# Side-chain swaps in a minibinder against a DUF424 family protein

The target was a DUF424 family protein, or possibly one domain of it, from a Candidatus Bathyarchaeota archaeon. Its binding site consisted mostly of strands, bordered by loop and helix residues.

Target sequence: MSEELVYVKVFRYGKDVLVAVCDADLLGKTLKDGDLEVYIDEKFFKGSLVTIEKALSILETATVANLFGDKIVNEAKKRGLIHANAIIRISGVSHAQFIEL

Starting binder, 94 residues: MSVEEALEEIGEKYGLSVTPEPLSPDETLISPQQRKGDKTLMAFFKLNKDGEIVRAILIRIDGDETEISIDNEDDLSDEELLERFEEAVEEALQ

This is the structural model for those sequences.
Amino acid sequence: MSEELVYVKVFRYGKDVLVAVCDADLLGKTLKDGDLEVYIDEKFFKGSLVTIEKALSILETATVANLFGDKIVNEAKKRGLIHANAIIRISGVSHAQFIEL
Amino acid sequence: MSVEEALEEIGEKYGLSVTPEPLSPDETLISPQQRKGDKTLMAFFKLNKDGEIVRAILIRIDGDETEISIDNEDDLSDEELLERFEEAVEEALQ
């Protein structure tokens, strides 16, 4: 059960709904892969702790999304929310983003 | 100068990581971020296949507060968006 939980934070601005999702164990960590370095900022990612199914439902409303975690990224791809070529790996963690016009 | 080149120059000037990532076959995302103390600046620039900005979003996180301060809907040219981003970077790094 706990391994299927992710943090989801929603920011609303005008017509945009920005959704940040990360695996719960990633908060506050720095992912470093060569010269690439990404901080999983609690202030951006630490929202509600929810199931993957709930996170996907929220992501369907998003105009902008930032995802970290193998399961959420794979499930979002299956739903057609992200293009397969938008998926990268950073220090063994899947990362993907999408932005709608 | 291209938008990508301009963002790379800003990145070099202020010590930001600026790495283009594919978003789709025809679109590129550049999402610089900078963290200093309890301040975080994140930006998202979506570029079309011609290298033009089609979306720009700037998020400032300062302590417990979050502000979204750039929205490129219809009002700003690529150059104006880049200028506002550079100004935001300068402010965040003070």
């Amino acid at each position: 059960m706990s391994e299927e939980l992710v943090y989801v934070k929603v920011f609303r601005y005008g017509k945009d709904v920005l959704v940040a999702v990360c695996d719960a164990d990633l908060l506050g960590k720095t992912l470093k892969d060569g010269d690439l370095e990404v901080y999983i900022d609690e202030k951006f990612f630490k929202g509600s702790l929810v199931t993957i199914e709930k996170a996907l439902s929220i992501l369907e409303t998003a105009t902008v999304a930032n995802l970290f975690g193998d399961k959420i990224v794979n499930e979002a791809k299956k739903r057609g929310l992200i293009h397969a070529n938008a998926i990268i790996r950073i220090s063994g963690v899947s990362h993907a983003q999408f932005i709608e016009l | 100068m291209s938008v990508e080149e301009a963002l790379e120059e800003i990145g070099e000037k202020y010590g930001l990581s600026v790495t283009p990532e594919p978003l789709s076959p025809d679109e590129t995302l550049i999402s610089p971020q900078q963290r200093k103390g309890d301040k975080t600046l994140m930006a998202f620039f979506k570029l079309n296949k011609d290298g033009e900005i089609v979306r720009a979003i700037l998020i400032r996180i300062d302590g417990d507060e979050t502000e979204i301060s750039i929205d490129n809907e219809d009002d700003l040219s690529d150059e104006e968006l880049l200028e506002r981003f550079e100004e935001a970077v300068e402010e965040a790094l003070q």

All structures and binding changes described here came from computation, not from experiment. Each mutant carried one swap and was compared with the working design, the best binder up to that point.

## Binder strands 1 and 5 and a loop

The first mutant changed L to M at position 23, in binder strand 1, where leucine grazed target H83, A86, Q97 and F98. It underperformed in silico. No reliable binding arrangement emerged, leaving the cause unclear.

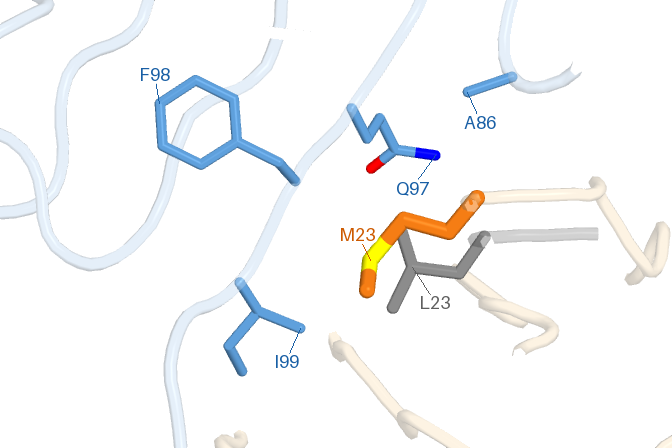
L to M at binder position 23 near target A86, Q97, F98 and I99, with the old side chain gray, the new one orange and target residues blue. The close-ups each come from a single predicted structure, whose polar contacts are dashed; some don't hold up in repeat predictions, and the text doesn't count them.

R to Y at position 55, in strand 5, replaced an arginine that formed a salt bridge with target D16, lay against I99 and L101, and hydrogen-bonded to the E100 backbone. The swap was predicted to strengthen binding greatly and was carried forward. Tyrosine hydrogen-bonded to target D16 and contacted V64, I99 and L101, while binder E21 gained hydrogen bonds to target H95 and Q97. This largely nonpolar patch probably suited an uncharged side chain better.

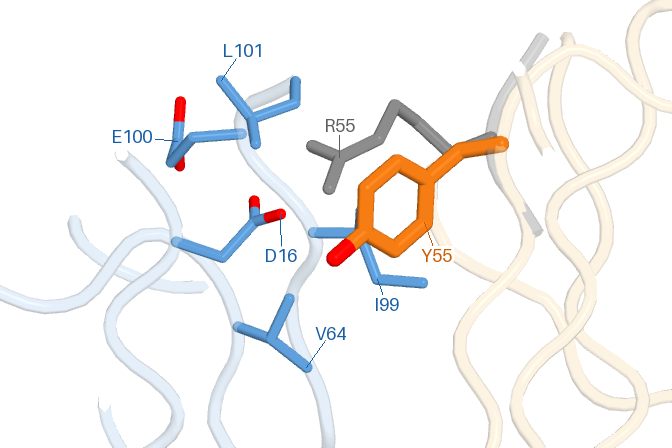
R to Y at binder position 55, with target D16, V64, I99, E100 and L101.

T to I at position 19 altered a loop residue resting on target L36. The mutant underperformed by a wide margin in silico. Isoleucine still touched that leucine, but binder L23 lost target F98 and I99. Threonine's hydroxyl may have helped shape the loop, although the local contacts did not explain the result.

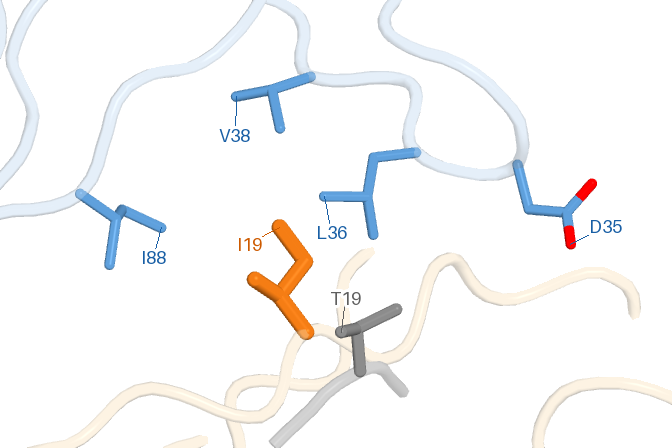
T to I at binder position 19, with target D35, L36, V38 and I88.

## Across the binder's strands

In strand 6, I to V at position 70 shortened a residue with no persistent target contact. This mutant outperformed the working design in silico and replaced it. Valine met target Y13 and D16, and binder I57 reached target L18, suggesting that the smaller side chain let the surfaces settle closer.

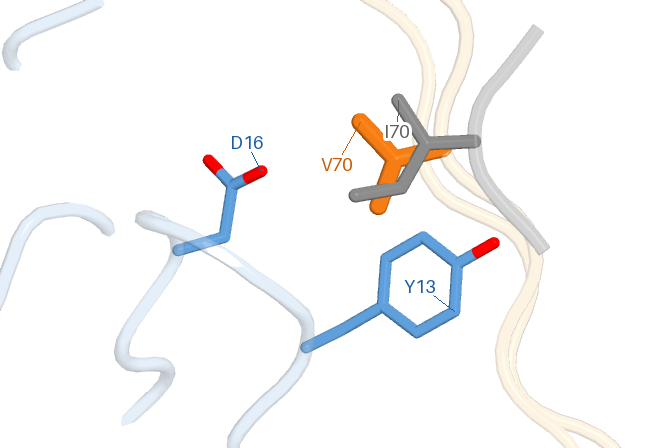
I to V at binder position 70, with target Y13 and D16.

E to D at position 21 shortened a strand 1 glutamate that lay against target I88 and hydrogen-bonded to H95 and Q97. Binding was predicted to weaken sharply. The complex could not be modelled with confidence; aspartate kept the charge but may have lacked the reach.

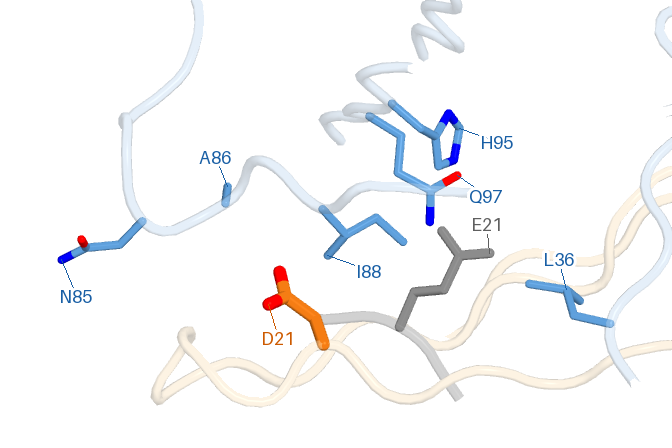
E to D at binder position 21, with target L36, N85, A86, I88, H95 and Q97.

F to W at position 44 enlarged a strand 4 ring that contacted target L18 and the target's own F44. Predicted binding was essentially unchanged, and phenylalanine stayed. Tryptophan kept those partners, added target V64 and hydrogen-bonded to Q97, while binder I59 lost target F11. The larger ring apparently fitted without net benefit.

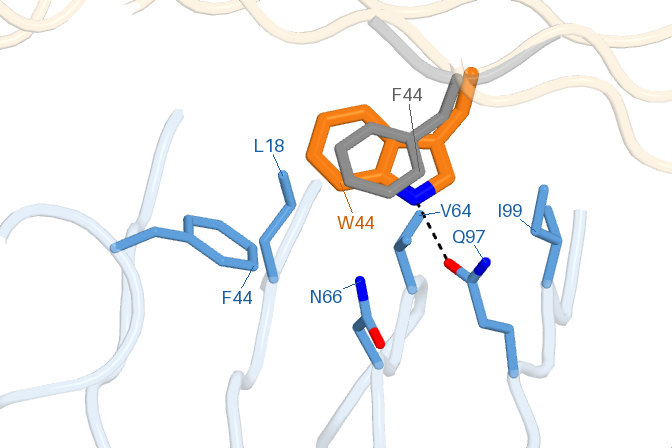
F to W at binder position 44, with target L18, F44, V64, N66, Q97 and I99.

I to V at position 68 trimmed a strand 6 residue touching target F11 and Y13. The mutant underperformed in silico. Valine retained only Y13, probably being too short to span both rings.

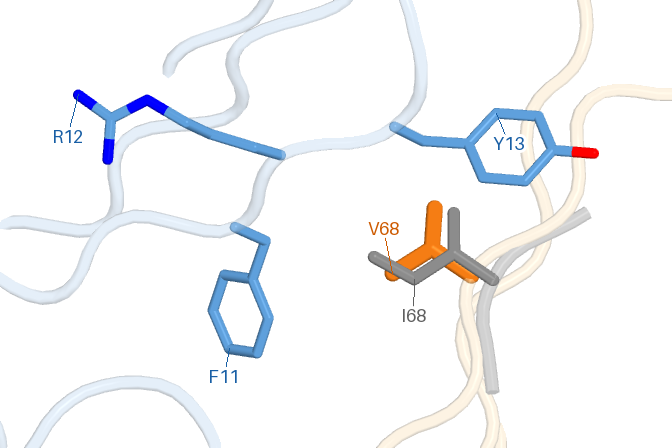
I to V at binder position 68, with target F11, R12 and Y13.

I to M at position 68 replaced the same isoleucine against target F11 and Y13. It was predicted to strengthen binding and entered the working design. Methionine kept both rings and added target R12, plausibly because its long, flexible chain could lie along that strand. Farther away, binder S17 gained hydrogen bonds to the backbone of target D35 and E37.

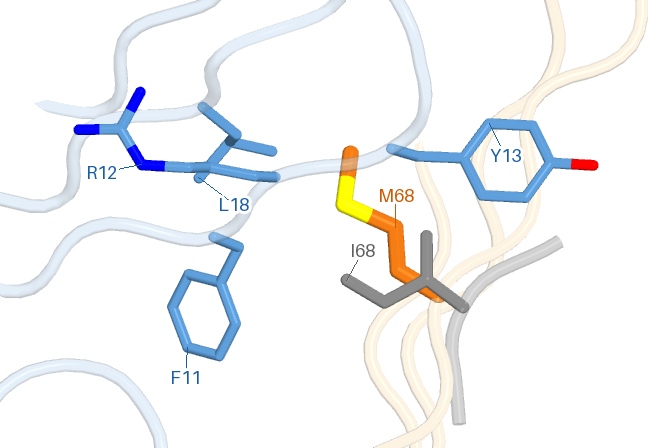
I to M at binder position 68, with target F11, R12, Y13 and L18.

M to V at position 42, in strand 4, changed a residue that leaned on target F44. Binding was predicted to weaken. Valine still touched the ring, perhaps less fully, and binder S17 and T19 lost backbone hydrogen-bond partners at target E37 and D35, respectively.

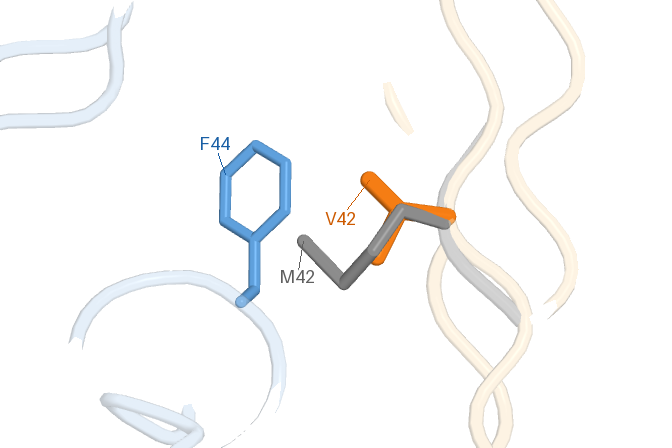
M to V at binder position 42, with target F44.

## The polar side of the interface

S to Y at position 31 replaced a loop serine that only brushed target Q97. The mutant underperformed severely in silico. No dependable placement on the target was found, and the ring may have been too large for the space.

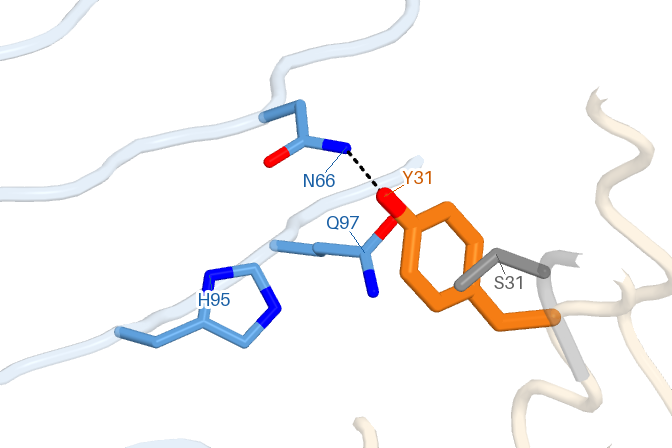
S to Y at binder position 31, with target N66, H95 and Q97.

E to Y at position 21 removed the glutamate's hydrogen-bonding carboxylate from beside target H95 and Q97, where the side chain also touched L36 and I88. A large weakening of binding was predicted. Tyrosine contacted target I88 and H95 but made no hydrogen bond. Together with the aspartate result, this suggested that both glutamate's length and its polar tip mattered.

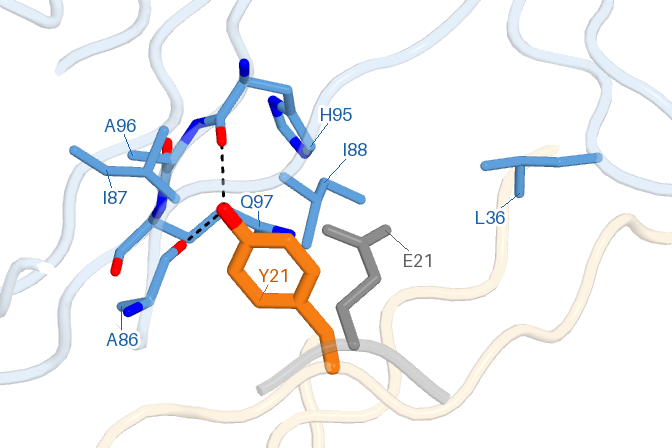
E to Y at binder position 21, with target L36, A86, I87, I88, H95, A96 and Q97.

Q to Y at position 33, in strand 3, replaced a glutamine that lay against target Y39 and hydrogen-bonded to its backbone. This mutant underperformed heavily in silico. Tyrosine bonded to target D41 instead, and binder S17 lost target D35 and E37. The new bond seemingly could not make up for the lost backbone anchors.

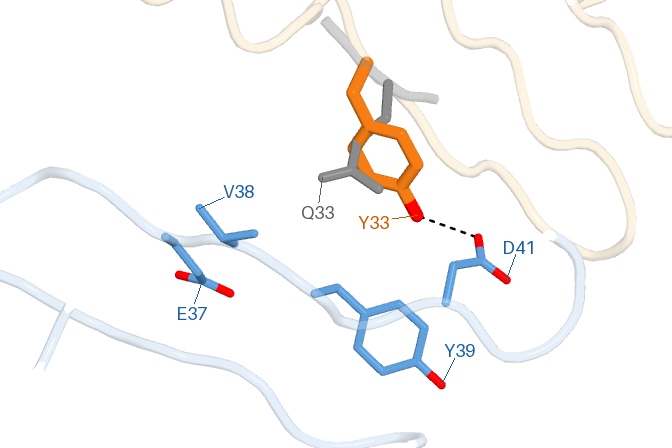
Q to Y at binder position 33, with target E37, V38, Y39 and D41.

## The face over target Y13 and L18

V to F at position 70 put a ring where valine met target Y13 and D16. The swap was predicted to weaken binding substantially. Phenylalanine made only glancing contact with Y13, consistent with a spot too tight for larger residues.

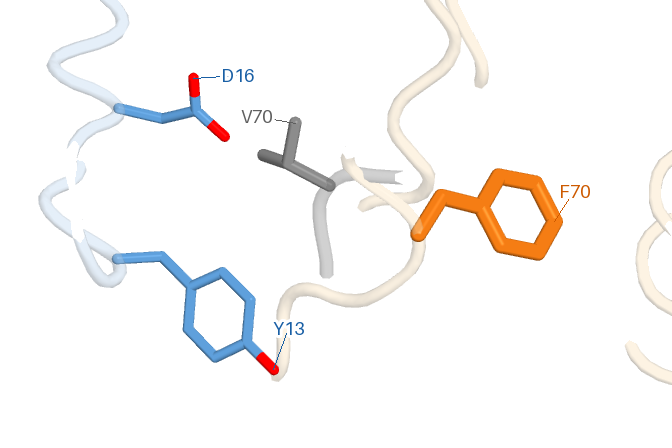
V to F at binder position 70, with target Y13 and D16.

M to L at position 68 exchanged the methionine lying along target F11, R12 and Y13. In silico, the mutant underperformed by far. Leucine touched only Y13. Like valine and isoleucine, it is branched and shorter than methionine, so reach and shape probably mattered more than hydrophobicity alone.

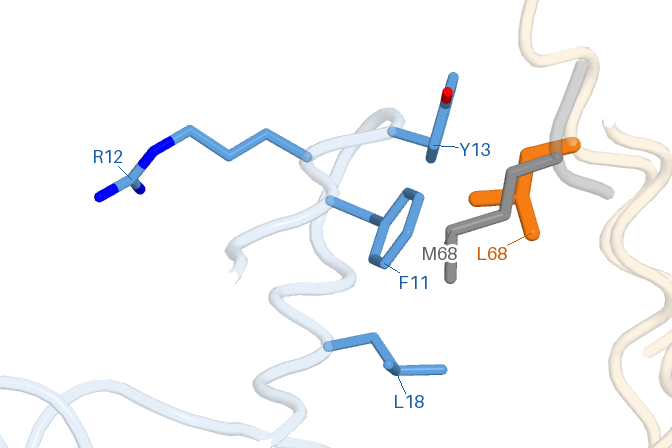
M to L at binder position 68, with target F11, R12, Y13 and L18.

F to V at position 44 removed the ring resting on target L18 and F44. Binding was predicted to weaken greatly. Valine lost both and merely skimmed target Q97 and I99, probably leaving a gap in the core.

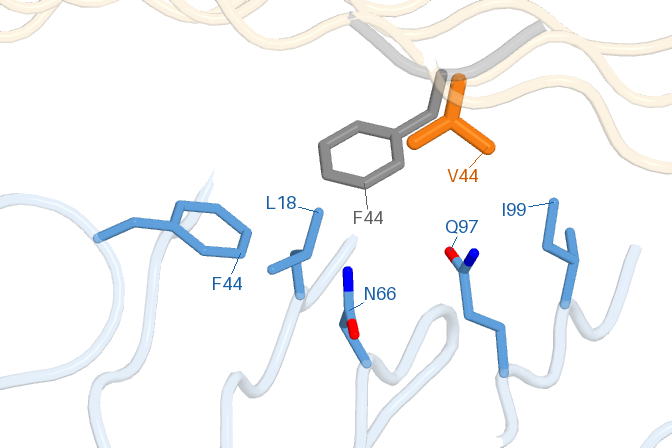
F to V at binder position 44, with target L18, F44, N66, Q97 and I99.

F to M at position 44 replaced that same ring against target L18 and F44 with a flexible chain. This mutant underperformed in silico. Methionine contacted target V64 and I99 instead. Only phenylalanine and tryptophan had reached target L18 and F44 from here, suggesting a preference for a broad aromatic surface.

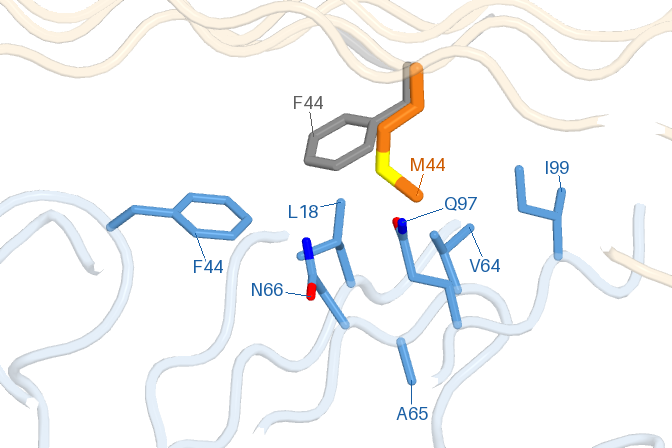
F to M at binder position 44, with target L18, F44, V64, A65, N66, Q97 and I99.

V to D at position 70 introduced a charge where valine touched target Y13 and D16. The swap was predicted to weaken binding sharply. Aspartate kept contact with Y13 but sat close to the negative D16, making repulsion a likely cause.

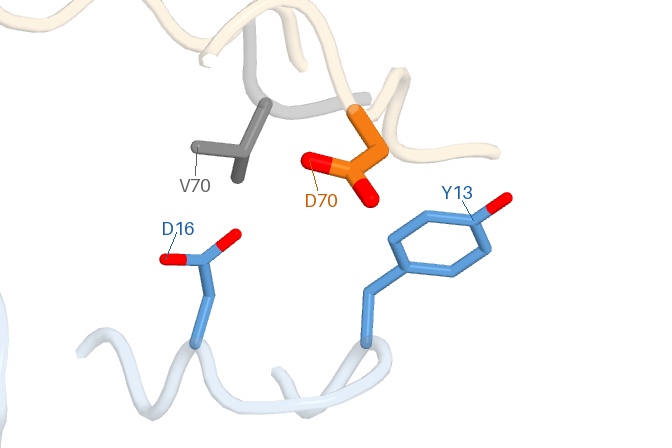
V to D at binder position 70, with target Y13 and D16.

## Binder strand 5

Y to I at position 55 replaced the tyrosine that hydrogen-bonded to target D16 and lay against I99 and L101. The mutant outperformed the working design in silico and was carried forward. Isoleucine kept the nonpolar partners without the hydrogen bond, while binder F44 gained target Q97 and binder M68 gained target L18. The progression from arginine through tyrosine to isoleucine suggested that nonpolar fit counted for more here than pairing with D16.

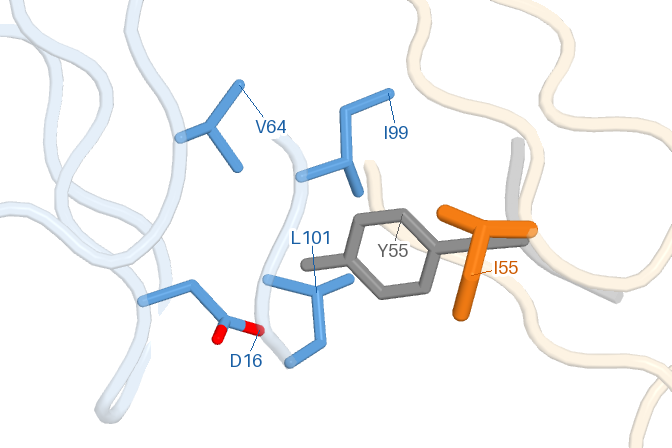
Y to I at binder position 55, with target D16, V64, I99 and L101.

I to V at position 59 shortened a residue contacting target F11 and L18. It performed about equally in silico, so isoleucine was retained. Valine kept target F11 and traded L18 for F44, apparently an even exchange.

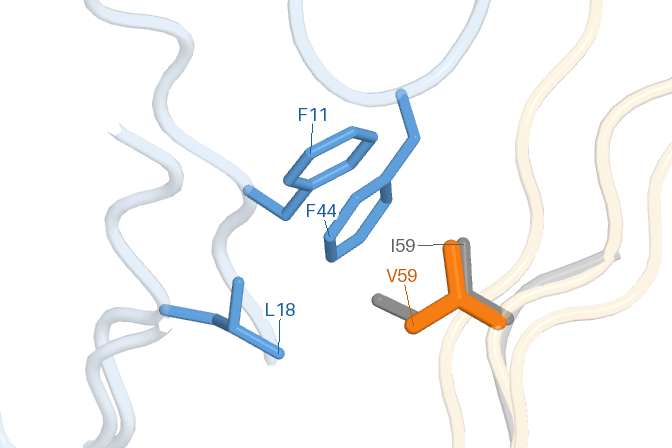
I to V at binder position 59, with target F11, L18 and F44.

## The resulting interface

The best design combined R to I at position 55, I to M at position 68 and I to V at position 70. Its interface was modelled with confidence, and it was predicted to bind far more strongly than the starting binder.

Final binder: MSVEEALEEIGEKYGLSVTPEPLSPDETLISPQQRKGDKTLMAFFKLNKDGEIVIAILIRIDGDETEMSVDNEDDLSDEELLERFEEAVEEALQ

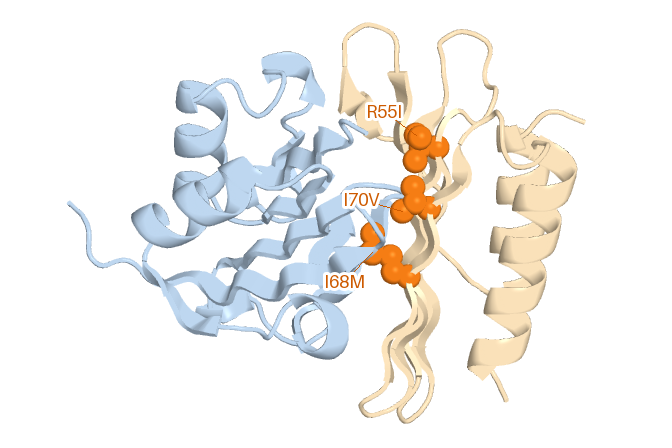
The whole final complex, with the target pale blue, the binder pale orange and side chains that differ from the start as orange spheres.

The predictions favored a closely fitted nonpolar face. At its center, binder position 44 called for an aromatic ring against target L18 and F44, with methionine preferred to valine at 42 and either isoleucine or valine accepted at 59. Along the edge, they favored isoleucine at 55 against target I99 and L101, long unbranched methionine at 68 across target F11 and Y13, and small, uncharged valine at 70 beside target Y13.

On the other side, the predictions favored keeping binder E21 near target H95, Q33 on the target Y39 backbone, T19 by target L36, and L23 and the small S31 near target Q97. They argued against tyrosine at binder positions 21, 31 and 33, shorter side chains at 21, 44 and 68, and either bulk or negative charge at 70, next to target D16.